# Editing a nanobody against a Rathayibacter DUF559 protein

The target is a DUF559 domain-containing protein from Rathayibacter, possibly a single domain of it: MRVALVLAGVSGIEANVEIFHAGAFLGRVDLCIPSVRVIVEYHGDYHRVERDRWRRDRARIGRLRAAGYVVIELTGDDLADLPSVVAQVHAAIRR

The starting binder is a nanobody: QVQLVESGGGLVQAGGSLRLSCAASGYTSSIYAVGWFRQAPGKEREGVAAMRLSDGKMLYADSVKGRFTISRDKGKNTVYLQMDSLKPEDTATYYCAASLRSSTDFIFSHWGQGTQVTVSS

Predicted complex (target, then binder):
Amino acid sequence: MRVALVLAGVSGIEANVEIFHAGAFLGRVDLCIPSVRVIVEYHGDYHRVERDRWRRDRARIGRLRAAGYVVIELTGDDLADLPSVVAQVHAAIRR
Amino acid sequence: QVQLVESGGGLVQAGGSLRLSCAASGYTSSIYAVGWFRQAPGKEREGVAAMRLSDGKMLYADSVKGRFTISRDKGKNTVYLQMDSLKPEDTATYYCAASLRSSTDFIFSHWGQGTQVTVSS
């Protein structure tokens, strides 16, 4: 995923980072493009994710969005179509 | 090129104290914030404390507030985490992290290898 974005001309990607905003830890994210406040999150197979983890993920994503980040959430089906992922990221950057 | 090395971990009885150190090297003038994070086995990594280096503003997770203190050594490129009144729930690998961005958001992208803290009952 990160390699596909780099090859599509996306720069400034930080991977596996923790975000701190306005005095609060917002959590860990898979990919962040800080200059344009875009986050890309991969969620594994939801059928195996426990309910409490799902609720924590929703809360974390909510905090990130409230802080002004565009959060693109991907699943396994999305990773089978990397050009679509790249298009979503480009659209988020251009917003 | 920023390198971070944690030290000071170990085994301590509940109610005891430990002081962790985070020594920074390389292009340390690019560091705008230092944070401490921890991860227990089977749990997600969580933020513990952070310091903005420009003005020394300090922030703590609610679970450690009043027990842990982040501080820095003036001019030594070292940040400390003083951990008092330790509980078994504080058992984790503790990581130091740095943000190289001068903004209202800190993006902790540079990490040490971690130091183990074990608190026995």

The site centers on a target strand running from Val17 to His21, with Glu14, Pro34, Arg37 and Tyr69 nearby. The binder's CDR3 lies along this strand, with CDR2 and framework residues alongside. Numbering is sequential along each chain, not an antibody scheme.

All structures and binding outcomes here are computed predictions, and none is measured. Each candidate is compared with the parent sequence, the best design up to that point.

## A50R + S109N

Binder Ala50 in CDR2 rests against target Phe20, while Ser109 in CDR3 grazes target Glu14 and Val17. The variant's predicted affinity comes out far behind the parent's, with no reliable pose. Arginine may be too bulky beside Phe20, though asparagine could share the blame.

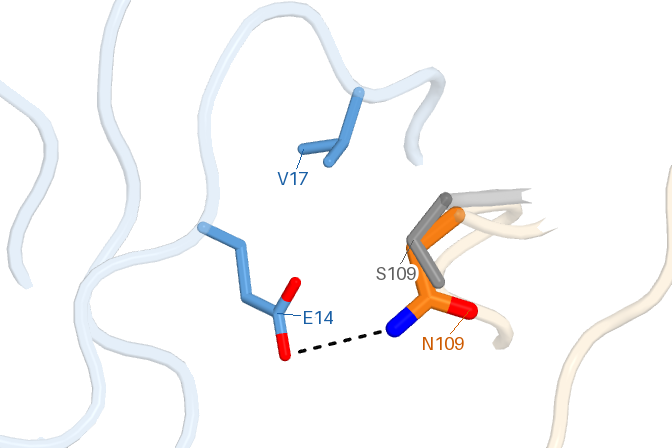
S109N beside target Glu14 and Val17, with the old side chain gray, the new one orange and target residues blue. These views use one predicted model apiece and draw its polar contacts as dashes; the description keeps to bonds found in a majority of the models.

## D105E + F106Y

Binder Asp105 hydrogen-bonds to target His21 and Tyr69 and forms a salt bridge with target Arg37. Phe106 packs against target Phe20 and pairs with its backbone. These edits sharply worsen predicted binding, and the complex no longer models convincingly. A longer acid could overshoot its partners, or the added hydroxyl could fit poorly.

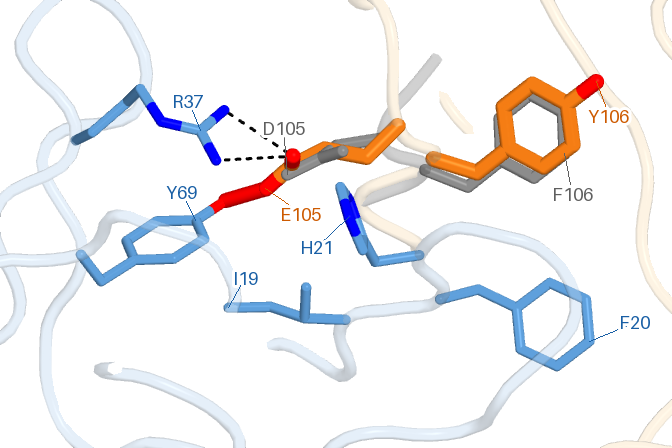
D105E + F106Y near target Phe20, His21, Arg37 and Tyr69.

## F106M + F108R

Binder Phe106 and Phe108 both lean on target Phe20, and Phe108 also meets target Glu18 through backbone and side chain. Predicted binding worsens greatly, leaving no dependable pose. Losing both rings may strip too much nonpolar cover from the strand.

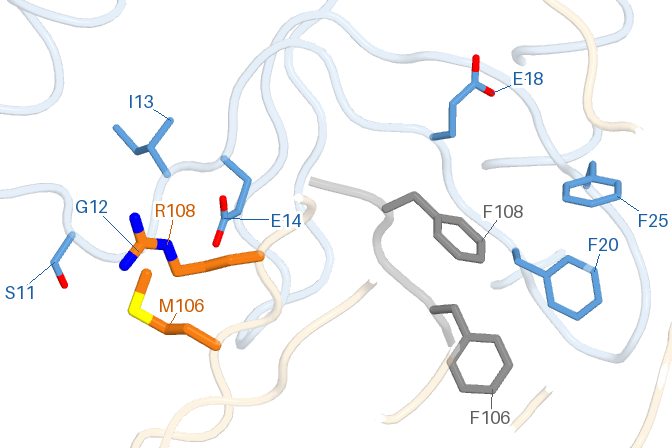
F106M + F108R laid onto the parent's pose, near target Glu18, Phe20 and Phe25.

## L59R + R101K + I107G

Binder Leu59 touches target Phe20 and Gly23, Arg101 reaches target Glu14 and Pro34, and Ile107 nestles among target Val17, Ile19 and Pro34. The edits push predicted binding steeply downward, and placement becomes uncertain. Glycine is a plausible culprit, since it removes a hydrophobic side chain and loosens the backbone.

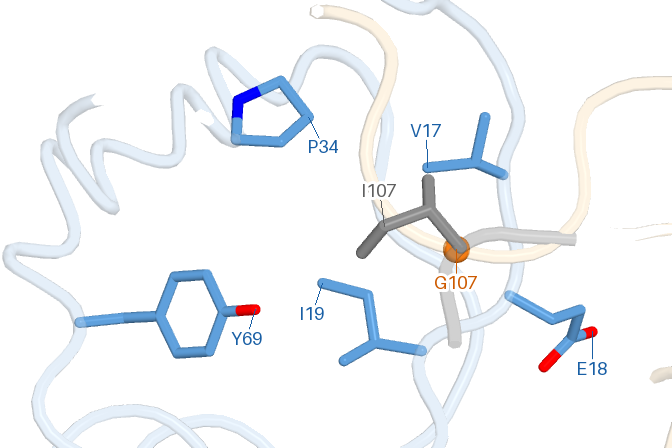
I107G laid onto the parent's pose, near target Val17, Ile19 and Pro34.

## R101V + S103T

Binder Arg101 forms a salt bridge with target Glu14 and touches target Pro34, while Ser103 has no steady partner. This candidate is predicted to bind better and becomes the parent sequence. Val101 packs against Glu14 and Pro34, Thr103 joins it on Pro34, and binder Asp105 gains contact with target Phe20. Compact, branched side chains around the proline apparently outweigh the lost salt bridge.

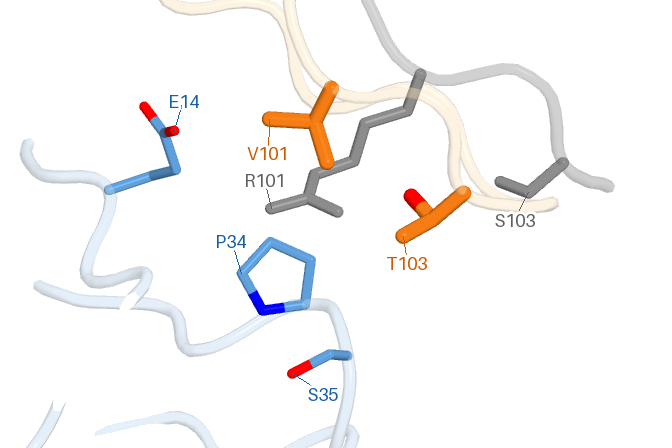
R101V + S103T beside target Glu14, Pro34 and Ser35.

## L59P + F106M

Binder Leu59 and Phe106 both contact target Phe20. Predicted affinity comes out about even, so the parent stays. Both replacements still reach Phe20, Met106 keeps the backbone pairing, and binder Ser109 gains a hydrogen bond to target Glu14. Methionine's acceptability here points to F108R as the likelier problem in F106M + F108R.

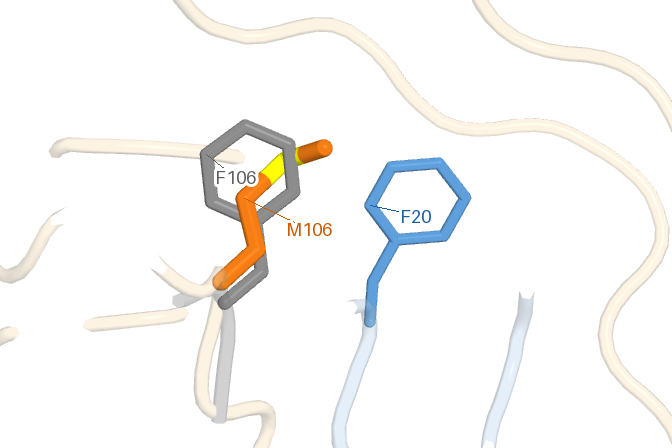
F106M beside target Phe20.

## D105F + F108K

Binder Asp105 engages target Phe20, His21, Arg37 and Tyr69, and Phe108 pairs with the backbone of target Glu18. The edits severely worsen predicted binding, and no clear pose emerges. Phenylalanine cannot replace the carboxylate's polar bonds, and lysine may suit position 108 no better than arginine.

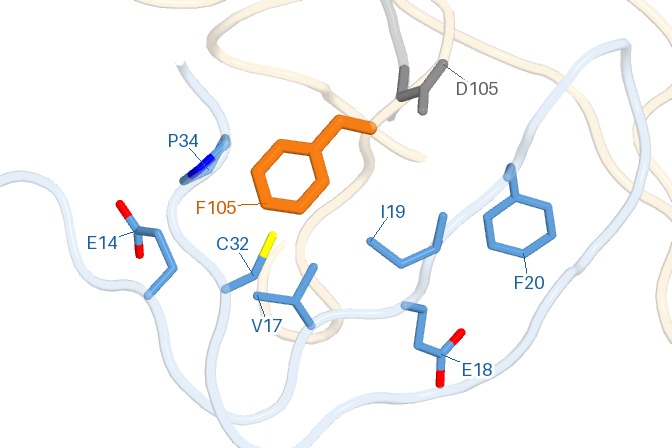
D105F near target Val17, Ile19, Phe20 and Pro34.

## M58T + V101T + F106L

Binder Met58 makes no lasting target contact, Val101 lies against target Glu14 and Pro34, and Phe106 against target Phe20. Predicted binding worsens. Thr58 stays clear of the target and Leu106 retains the Phe20 contacts, but Thr101 loses its partners. Trading a methyl for a hydroxyl may weaken that packing, although leucine could also contribute.

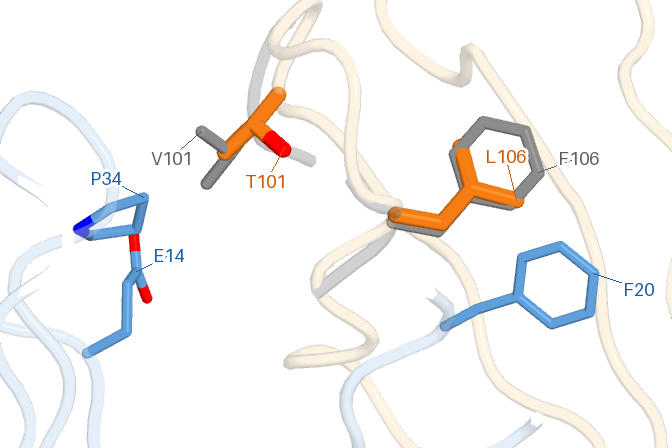
V101T + F106L near target Glu14, Phe20 and Pro34.

## M58T + L59P + F106M

Binder Met58 has no regular partner, while Leu59 and Phe106 meet target Phe20. The edits push predicted binding upward, giving a new parent sequence. Pro59 and Met106 keep contact with Phe20, binder Phe108 packs against target Glu18, and Ser109 hydrogen-bonds to target Glu14. Since L59P + F106M was neutral, M58T makes the difference in this background. Thr58 has no steady target contact, so its effect is presumably indirect.

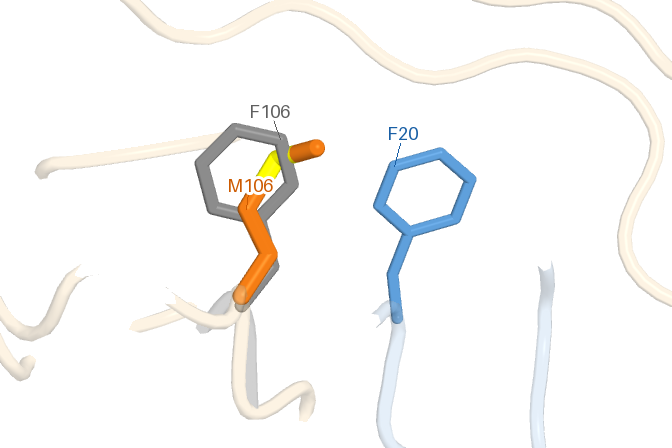
F106M next to target Phe20.

## P59T + D105N

Binder Pro59 touches target Phe20, and Asp105 bonds to target His21, Arg37 and Tyr69. Predicted binding is far worse, without a trustworthy pose. Asparagine keeps the shape but cannot form the salt bridge, suggesting that charge matters, though P59T is not tested separately.

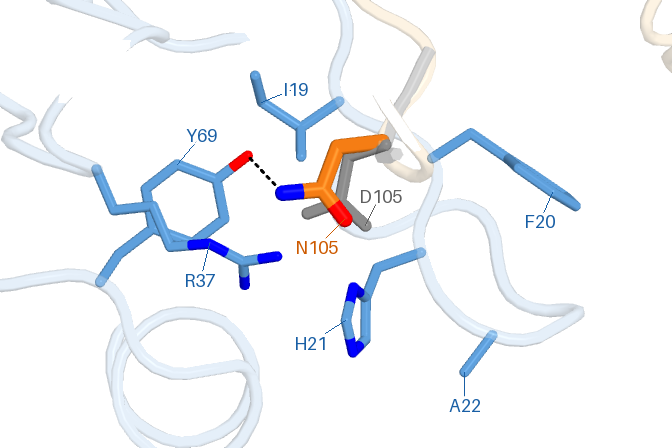
D105N near target His21, Arg37 and Tyr69.

## D105S + S109D

Binder Asp105 sits in the target's His21, Arg37 and Tyr69 cluster, and Ser109 hydrogen-bonds to target Glu14. Predicted affinity falls far behind, and the model cannot settle on a pose. The edits remove an acid from beside an arginine and add one beside a glutamate, both probably costly.

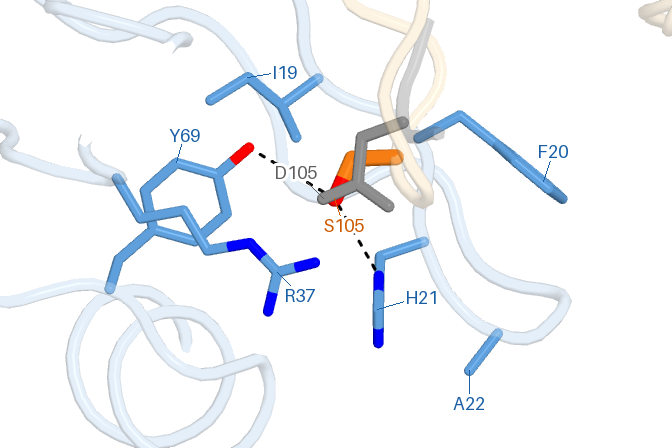
D105S near target His21, Arg37 and Tyr69.

## M106W + F108V + S109A

Binder Met106, Phe108 and Ser109 contact target Phe20, Glu18 and Glu14, respectively. These edits weaken predicted binding. The backbone pairing survives, but Val108 loses the packing on Glu18 and Ala109 cannot bond to Glu14. The pose shifts, moving binder Phe37 from target Glu18 and Phe25 to Phe20. Redistributing bulk along the loop probably reseats the nanobody.

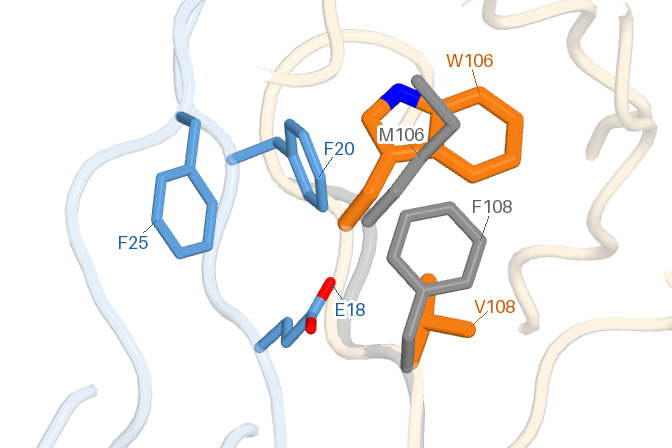
M106W + F108V near target Glu18, Phe20 and Phe25.

## M106Y + I107V

Binder Met106 covers target Phe20, and Ile107 contacts target Val17, Ile19 and Pro34. Predicted binding worsens markedly. Tyr106 still meets Phe20, but Val107 trades Ile19 for target Glu14, and binder Ser109 loses Glu14. Valine may be too short, although tyrosine at 106 has now accompanied a large drop twice.

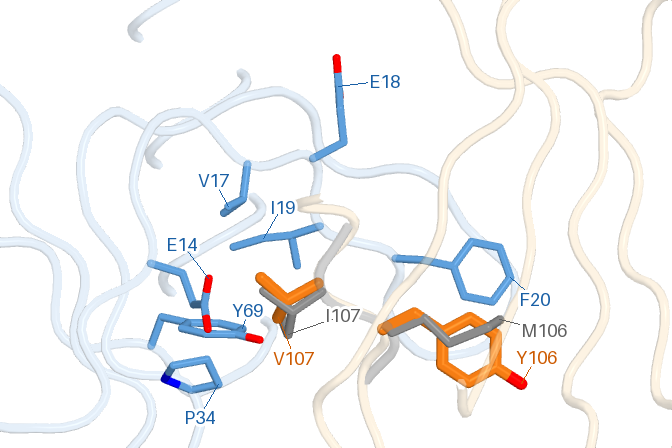
M106Y + I107V near target Glu14, Val17, Ile19, Phe20 and Pro34.

## P59L + M106L

Binder Pro59 and Met106 both rest on target Phe20. The edits move predicted binding downward. Both leucines preserve those contacts, so the contacts offer no explanation. Leu106 also appeared in an earlier weaker candidate, hinting at a poorer fit of shape.

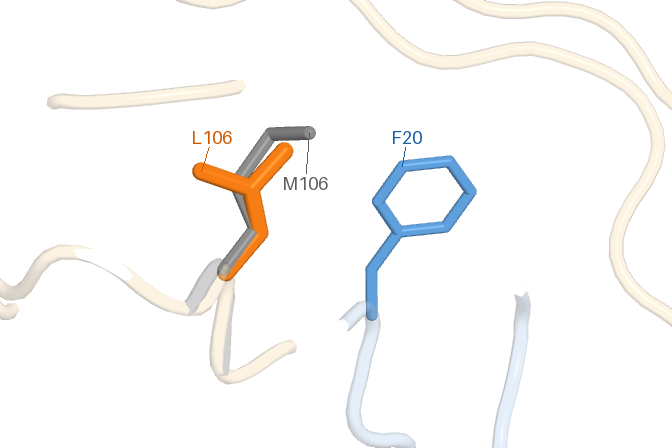
M106L beside target Phe20.

## D105R + I107P

Binder Asp105 pairs with target Arg37, His21 and Tyr69, while Ile107 lies against target Val17, Ile19 and Pro34. Predicted binding is much worse, with no credible pose. Arginine would face a like charge, and proline could distort the backbone between the residues that pair with the strand.

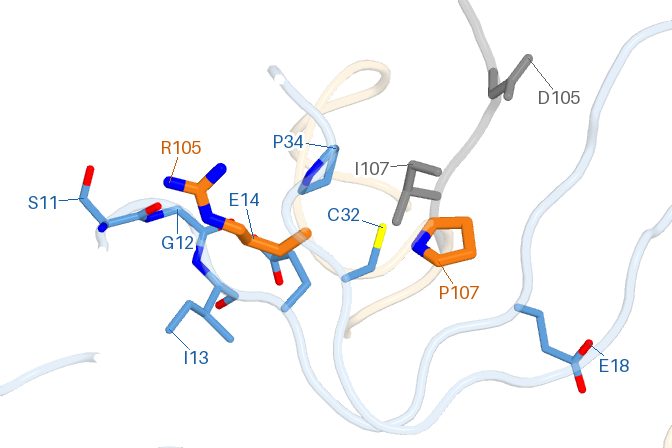
D105R + I107P laid onto the parent's pose, near target Glu14, Glu18 and Pro34.

## P59R + I107L

Binder Pro59 meets target Phe20, and Ile107 meets target Val17, Ile19 and Pro34. Predicted affinity comes out behind. Both replacements keep these partners, but binder Thr103 loses Pro34, perhaps because leucine's different branching nudges the loop. Arg59 is compatible with a pose here, strengthening the earlier suspicion of I107G.

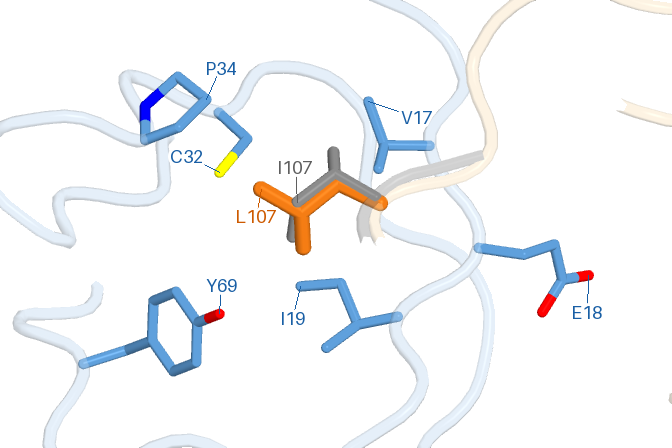
I107L among target Val17, Ile19 and Pro34.

## V101M + M106I + F108R

Binder Val101 touches target Pro34, Met106 target Phe20, and Phe108 target Glu18. The edits greatly worsen predicted binding and leave the pose unresolved. Every candidate with a positive charge at 108 has behaved this way, despite the neighboring glutamate, so ring packing may matter more than charge pairing.

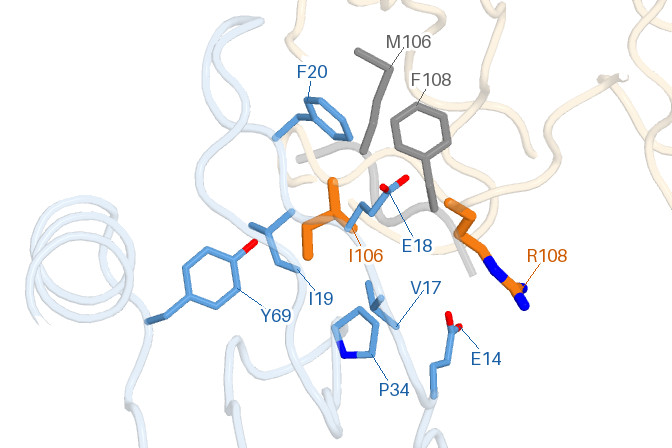
M106I + F108R near target Glu18, Ile19 and Phe20.

## T103E + S109E

Binder Thr103 lies against target Pro34, and Ser109 hydrogen-bonds to target Glu14. Predicted binding worsens steeply. Glu103 still touches Pro34, but binder Val101 loses it, and Glu109 sits close to Glu14. Repulsion in place of a hydrogen bond is the likeliest cause.

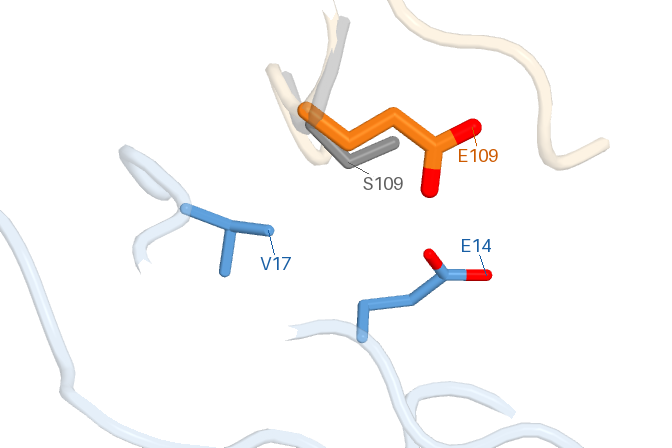
S109E beside target Glu14 and Val17.

## S99D + T104S

Neither binder Ser99 nor Thr104 contacts the target steadily. The edits push predicted binding upward and are carried forward. Asp99 still has no partner, and Ser104 only brushes target Arg37. Elsewhere, binder Arg45 gains a hydrogen bond to target Asn16 and Val101 regains target Glu14, while Ile107 leaves target Val17. A subtle resettling of CDR3 may be responsible, but neither edit is isolated.

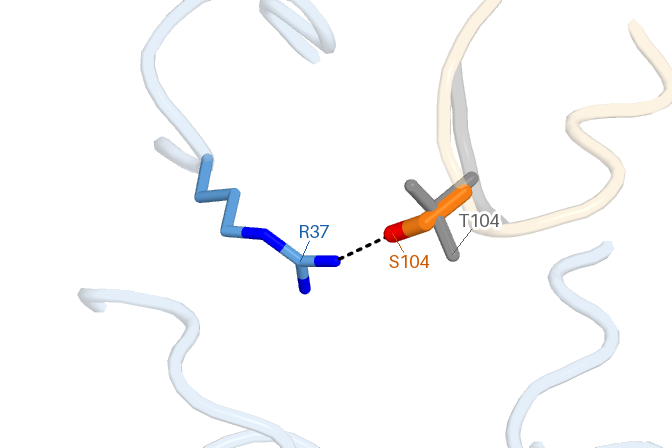
T104S near target Arg37.

## What this target wants

The best design carries M58T + L59P + S99D + R101V + S103T + T104S + F106M. It is predicted to bind far better than the start, with a confidently modelled interface.

Its sequence is: QVQLVESGGGLVQAGGSLRLSCAASGYTSSIYAVGWFRQAPGKEREGVAAMRLSDGKTPYADSVKGRFTISRDKGKNTVYLQMDSLKPEDTATYYCAADLVSTSDMIFSHWGQGTQVTVSS

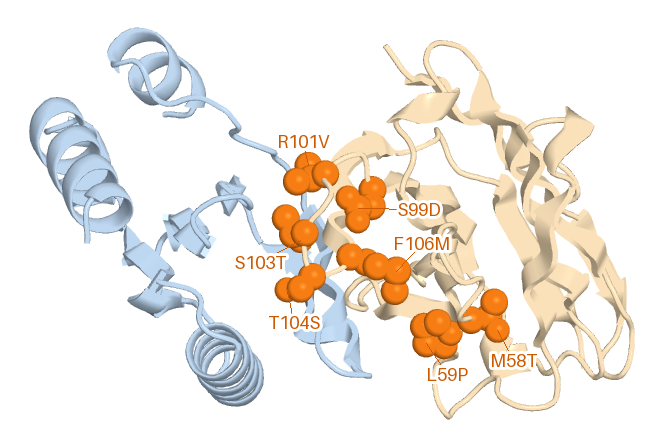
The final complex, with the target pale blue, the binder pale orange and side chains that differ from the start as orange spheres.

The predictions favor a CDR3 that pairs with the target strand through the backbones of binder residues 106 and 108. They favor methionine or phenylalanine at 106 against target Phe20, isoleucine at 107 against target Ile19 and Pro34, and phenylalanine at 108 over target Glu18. Binder Pro59 adds cover on Phe20, while framework Phe37, Arg45 and Trp111 gather around Glu18.

On the polar side, they favor aspartate at 105 for target His21, Arg37 and Tyr69, and a small, neutral serine at 109 for target Glu14. Compact Val101 and Thr103 suit target Pro34. Changes with little direct contact, at 58 and at 99 with 104, can also help predicted binding.

The predictions argue against replacing Asp105 or Ile107, and against tyrosine or leucine at 106, a positive charge at 108 or an acid at 109. Those edits always came with others, so the recurring patterns deserve more weight than any single attribution.